Interviewer: The target is a Kelch-like protein from the coral Desmophyllum pertusum, possibly just one domain of it: MVTVVRGQIYAIEFNTSTEESTISRYNVELCSWETVLTSHQGCRVESCVVTAGNHLYVFGGKPPQASEYVAKAERFDTLENKWEEIADMQQARGCACGVATQGKIFVARGRKENIFLPQTCEMYNVSTNDGNLLEA

The starting binder is a nanobody, numbered sequentially along its chain: EVQLVESGGGLVQAGGSLRLSCAASGFTFSSYPMYWYRQAPGKEREWVAAIDIYDNPVYADSVKGRFTISRDNSKNTVYLQMNSLKPEDTAVYYCNVDVLTSSGRLKDYWGQGTQVTVSS

Modelled complex:
């Protein structure tokens, strides 16, 4: 996934065989990608990745070796180059869609193990580090 | 138990050099990125440098070109080589790591810090 944070181009990649995430930043002057951080945090397949403020957020998905989706959420701070845990989602989700606006992140739809996509949306409030289900 | 112990701080003249060390124990050192932070009197703690599990370093703009972070996995130790020191670098320097605990939660660990004082 490639995105922009504070006018700089970032990428996040997951290596399922090593269970690692790699955050990279594009150096325009050198025309090359530079590794910011490789670690075992944030690596979940089928997760929802959303950019907001100075962070890359990873909601749900599943660890490469797991069979079940999780409610876990994490974010990567691009100012301190560090992963942080944030509040869990209200529901475990894989393949969900996400969007950020005005200090809130909405995570919607997706799958829960052996069940078709949920018809729900939940909101994460960046300033209070909590969230809630949104009803239709 | 996770422990981080910094050493190597001291008093140095502007333009001088110091090498800080952080000895780590209680976790699989090679599996985690390691961090240096500093805190000057009356200021908030600020990030200085990080090194990832493949030795890729990143630096705060204020220290680029002067400081070098490195690690030695055989000694469970992370280093900060500080060259061309300025009075503005005066601070307590802290080693930091976030480790996955037995409870399955990521926990933030800090050393007690080592004082660096740069006189003009």

How does it sit?

Designer: Every structure and binding outcome here comes from computation, with nothing measured. The nanobody's CDR2 lies along the target strand from Thr35 to Ser39, with Pro33 of CDR1 alongside. Binder residues Tyr35, Tyr37 and Trp47 meet the target's stretch from Glu80 to Lys82. CDR3 makes salt bridges to the target's Lys82, Glu85 and Asp88.

Interviewer: What happens with glutamate in place of the binder's Asp108?

Designer: The swap is predicted to be advantageous, and it becomes the current lead. Asp108, in CDR3, forms a salt bridge with the target's Lys82. Glutamate keeps the charge on a longer side chain but makes no consistent contact in this model, so the contacts don't explain the gain.

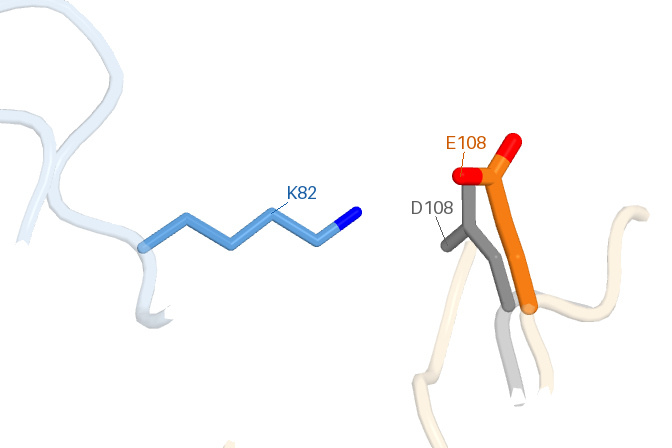
Glutamate in place of Asp108 is shown with target Lys82, with the old side chain gray, the new one orange and the target blue. The close-ups each come from a single predicted structure, whose polar contacts are dashed; some don't hold up in repeat predictions, and the text doesn't count them.

Interviewer: And glutamate in place of Asp52, in CDR2?

Designer: That is predicted to be severely damaging. Asp52 rests against the target's Leu37 and Thr38 and hydrogen bonds to the Thr38 backbone. With glutamate, the calculation finds no reliable way to seat the nanobody. The extra length may not fit so close to the strand.

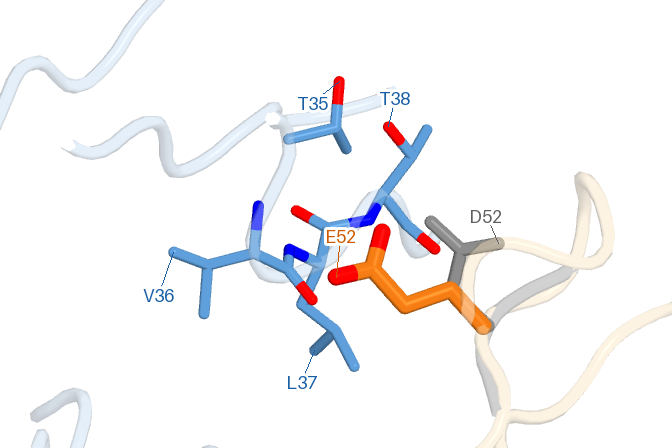
Glutamate in place of Asp52, overlaid on the earlier pose, is shown with target Thr35, Val36, Leu37 and Thr38.

Interviewer: How does serine in place of Tyr54 fare?

Designer: It is expected to be a weaker binder than the current lead. This CDR2 tyrosine hydrogen bonds to the target's Glu20 and lies against both Glu20 and Thr38. Serine only grazes Thr38, probably too short to cover that surface. The binder's Pro33 also loses touch with target Ser39, and its Val58 with target Val36.

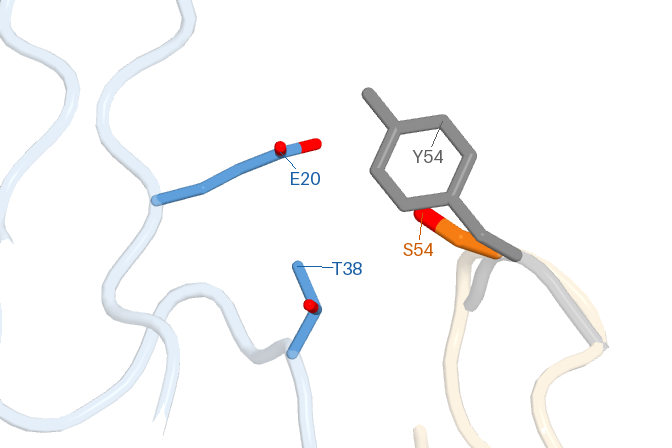
Serine in place of Tyr54 is shown with target Glu20 and Thr38.

Interviewer: What about asparagine in place of Asp52?

Designer: The predicted effect is strongly negative. No dependable pose emerges to retain aspartate's contacts with target Leu37 and Thr38. Asparagine is nearly the same size, so length cannot be the whole story. The carboxylate itself may matter, for accepting the backbone hydrogen bond or shaping CDR2.

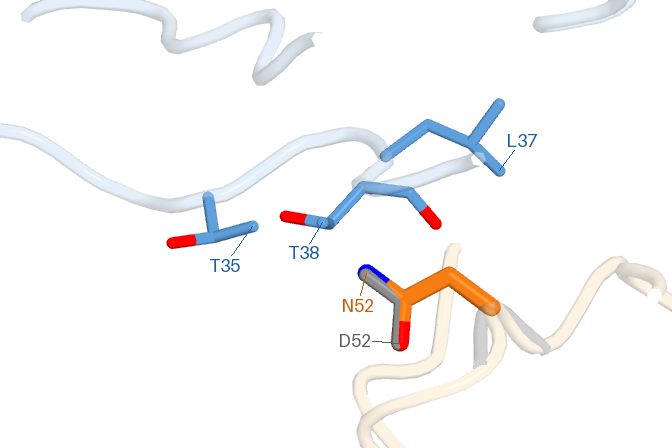
Asparagine in place of Asp52, overlaid on the earlier pose, is shown with target Thr35, Leu37 and Thr38.

Interviewer: What does proline in place of Val58 do?

Designer: It is predicted to impair binding. Val58, in CDR2, sits against the target's Val36 and Asn81, while proline touches only Asn81. That lost nonpolar contact may contribute, as may proline's constraint on the binder's backbone.

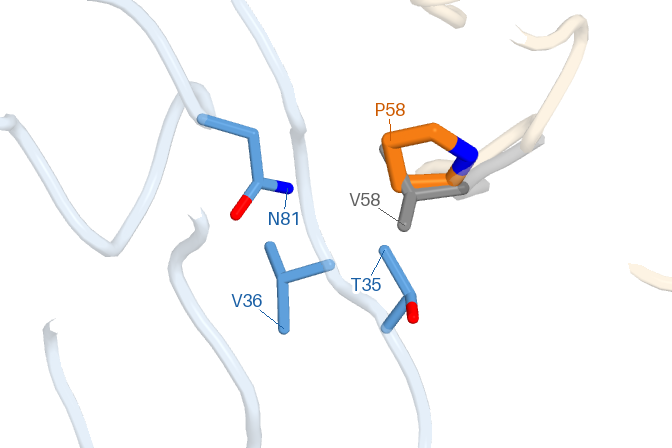
Proline in place of Val58 is shown with target Thr35, Val36 and Asn81.

Interviewer: And leucine in place of Asp52?

Designer: The calculation heavily disfavors it. Again the pose is too uncertain to read contacts from. Leucine might seem a good neighbor for the target's Leu37, but its side chain cannot hydrogen bond to the Thr38 backbone. Together, the swaps here suggest a need for both aspartate's short reach and its carboxylate.

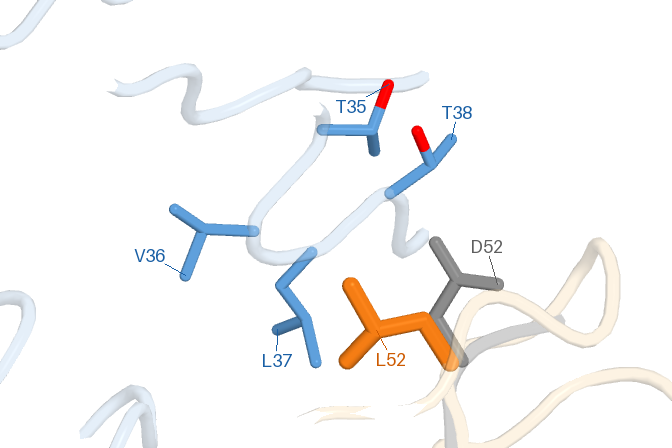
Leucine in place of Asp52, overlaid on the earlier pose, is shown with target Thr35, Val36, Leu37 and Thr38.

Interviewer: How does the round with arginine in place of Leu100 go?

Designer: This swap is predicted to improve binding, and it joins Glu108 in the current lead. Leu100, in CDR3, has no lasting contact with the target. Arginine comes near the target's Lys72, another positive charge, and the binder's Val58 slips off target Val36. Neither change accounts for the improvement.

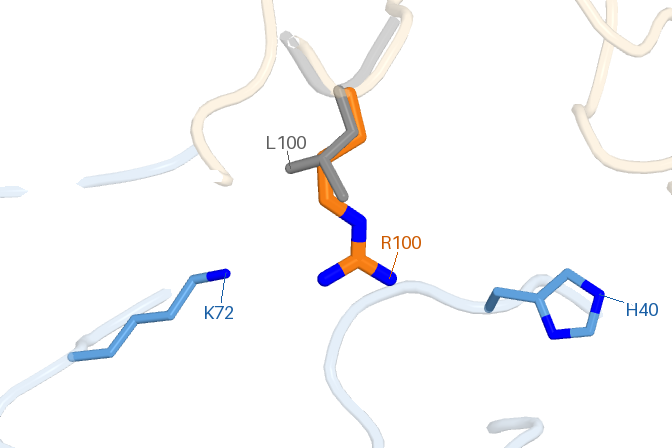
Arginine in place of Leu100 is shown with target His40 and Lys72.

Interviewer: What about isoleucine in place of Tyr35?

Designer: A much weaker binder is expected. Tyr35, in CDR1, lies against the target's Asn81 and Lys82 and hydrogen bonds to the Asn81 backbone. Isoleucine yields no trustworthy pose. A shorter, branched side chain probably cannot fill the space the ring occupies.

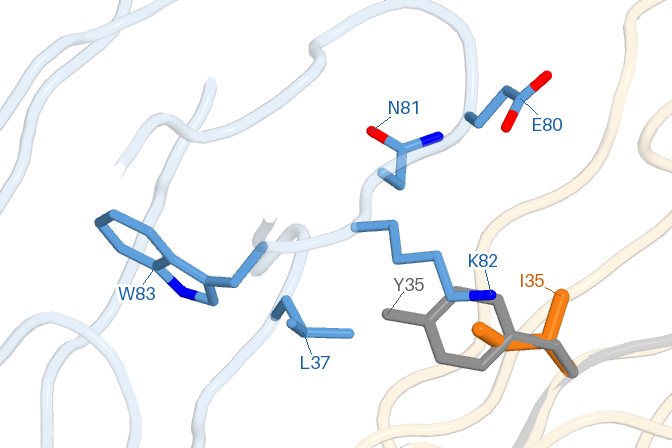
Isoleucine in place of Tyr35, overlaid on the earlier pose, is shown with target Leu37, Glu80, Asn81, Lys82 and Trp83.

Interviewer: And threonine in place of Tyr35?

Designer: It is predicted to impair binding sharply. Threonine has a hydroxyl but apparently lacks the reach, making no stable contact with Asn81, Lys82 or anything else on the target. The binder's Val58 returns to target Val36 and its Glu108 pairs with Lys82, without making up the loss.

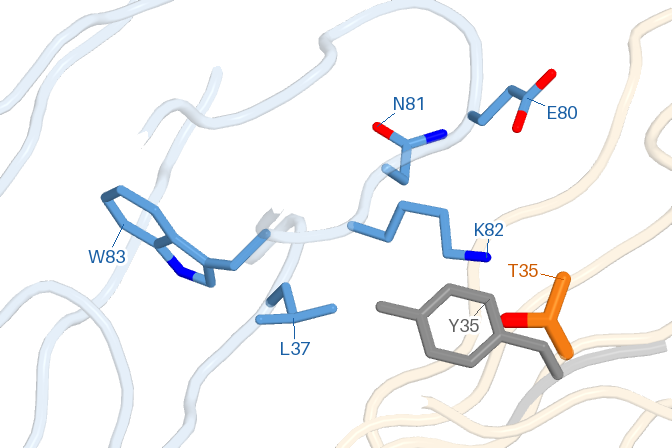
Threonine in place of Tyr35 is shown with target Leu37, Glu80, Asn81, Lys82 and Trp83.

Interviewer: How about histidine in place of Tyr35?

Designer: Histidine is predicted to be tolerated, about level with the current lead, which keeps its tyrosine. It gives up the contacts with target Asn81, hydrogen bond included, but still rests on Lys82, and the binder's Glu108 gains a salt bridge to that lysine. I infer that a flat aromatic ring matters more here than the hydroxyl.

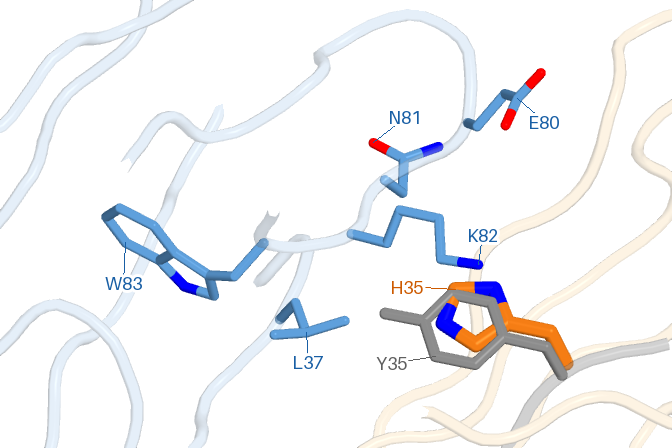
Histidine in place of Tyr35 is shown with target Leu37, Glu80, Asn81, Lys82 and Trp83.

Interviewer: What comes of glutamine in place of Tyr54?

Designer: The predicted effect is negative. Glutamine keeps the hydrogen bond to target Glu20 and the contact with Thr38, but no longer packs against Glu20. The binder's Arg105 also stops resting on target Glu85. Taken with serine, this suggests that tyrosine's broad ring adds something a hydrogen bond alone cannot.

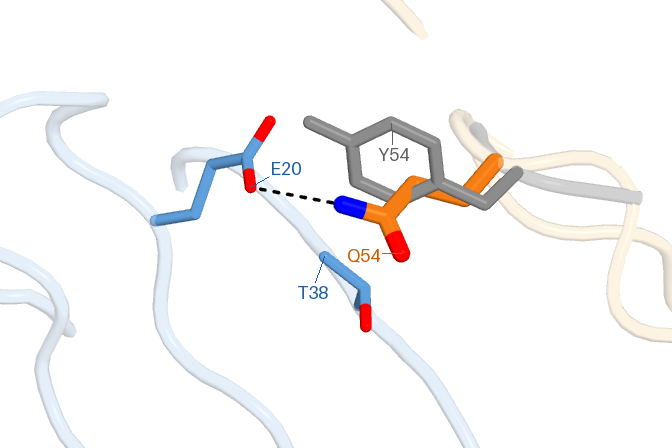
Glutamine in place of Tyr54 is shown with target Glu20 and Thr38.

Interviewer: And glycine in place of Pro33?

Designer: It is strongly disfavored by the calculation. This CDR1 proline nestles against the target's Leu37 and Ser39, and glycine holds neither. The binder's Ile53 loses its backbone hydrogen bond with target Thr38, and its Trp47 loses a hydrogen bond to the Glu80 backbone, though Glu108 pairs with Lys82. Proline's bulk and stiffness may help position its neighbors.

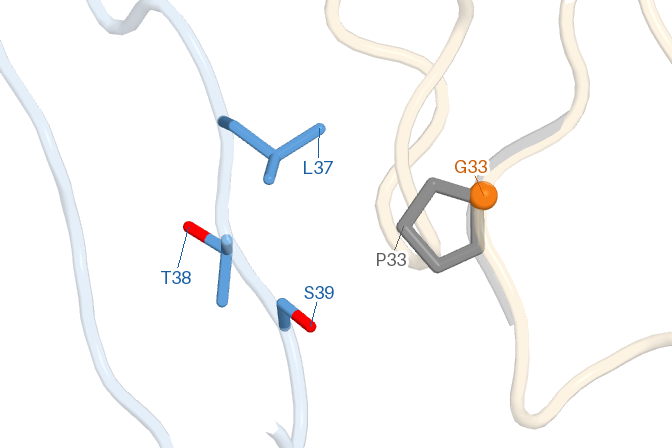
Glycine in place of Pro33 is shown with target Leu37, Thr38 and Ser39.

Interviewer: What does arginine in place of Tyr35 do?

Designer: That swap is predicted to be highly damaging. Arginine still touches the target's Lys82, but puts a positive charge beside it and drops tyrosine's contacts with Asn81. The binder's Asn96 loses its hydrogen bond to Lys82, while Glu108 gains a salt bridge there. Repulsion probably compounds the loss of the aromatic ring.

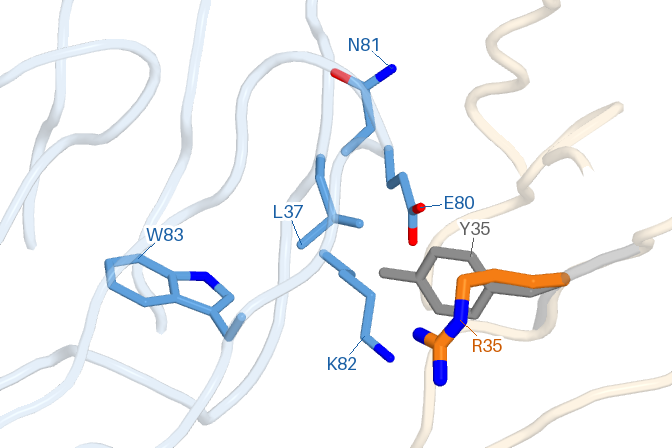
Arginine in place of Tyr35 is shown with target Leu37, Glu80, Asn81, Lys82 and Trp83.

Interviewer: How does glutamate in place of Leu106 fare?

Designer: The calculation disfavors it. Leu106, in CDR3, lies against the target's Gln41 and Glu85, and its backbone hydrogen bonds to Glu85. Glutamate keeps all that and adds a hydrogen bond to Gln41, but brings negative charge near target Glu74 and Glu85. Repulsion likely outweighs the new bond, and the binder's Arg105 no longer packs against Glu85.

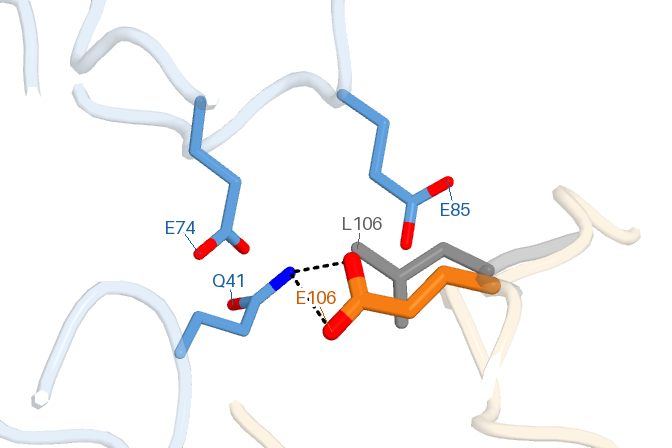
Glutamate in place of Leu106 is shown with target Gln41, Glu74 and Glu85.

Interviewer: And asparagine in place of Asp98?

Designer: The predicted effect is positive, and the swap enters the current lead. Asp98, in CDR3, forms a salt bridge with the target's Lys82. Asparagine instead rests against Lys82 and hydrogen bonds to the backbone of target Trp83, plausibly because an amide can donate a hydrogen bond where a carboxylate cannot. The binder's Tyr37 now touches and hydrogen bonds to Lys82, its Val58 regains Val36, and its Lys64 no longer sits near the like-charged target Arg25.

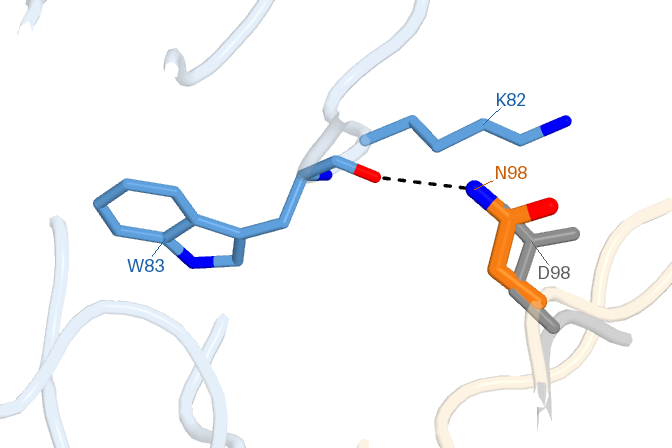
Asparagine in place of Asp98 is shown with target Lys82 and Trp83.

Interviewer: Which design comes out best overall?

Designer: The one with glutamate in place of Asp108, arginine in place of Leu100 and asparagine in place of Asp98: EVQLVESGGGLVQAGGSLRLSCAASGFTFSSYPMYWYRQAPGKEREWVAAIDIYDNPVYADSVKGRFTISRDNSKNTVYLQMNSLKPEDTAVYYCNVNVRTSSGRLKEYWGQGTQVTVSS

It is expected to be a much stronger binder than the start, and its interface is modelled with confidence. In this model Glu108 does form a salt bridge with target Lys82. Arg100 remains near Lys72 but pairs with target Glu74, which may help explain its benefit.

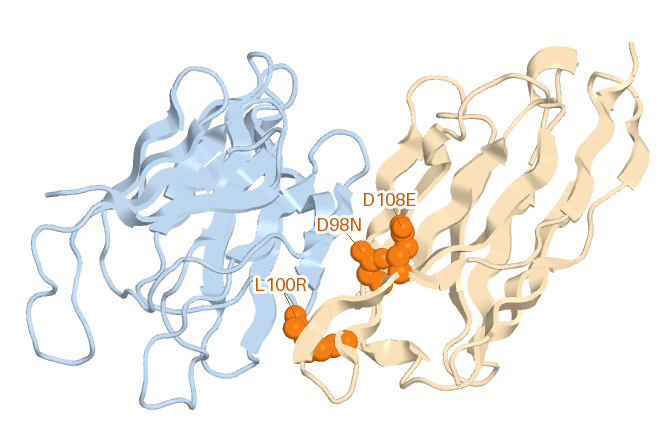
The final complex is shown with the target pale blue, the binder pale orange and the side chains that differ from the start as orange spheres.

Interviewer: So what does this target want from a binder?

Designer: Along the target strand around Leu37 and Thr38, the predictions favor a close fit: proline at binder position 33, aspartate at 52, the Ile53 backbone paired with Thr38, and valine over proline at 58. Position 54 does best with tyrosine's ring against target Glu20.

Around the target's Asn81 and Lys82, they favor an aromatic ring at binder position 35, tyrosine or histidine, with Tyr37 and Trp47 alongside. They also prefer a neutral amide at 98 that reaches the Trp83 backbone, and glutamate at 108. Near target Glu74 and Glu85, they favor arginine at 100 and nonpolar leucine at 106.

They weigh against even conservative swaps at 52, glycine at 33, smaller polar side chains at 54, short branched or positively charged ones at 35, and negative charge at 106.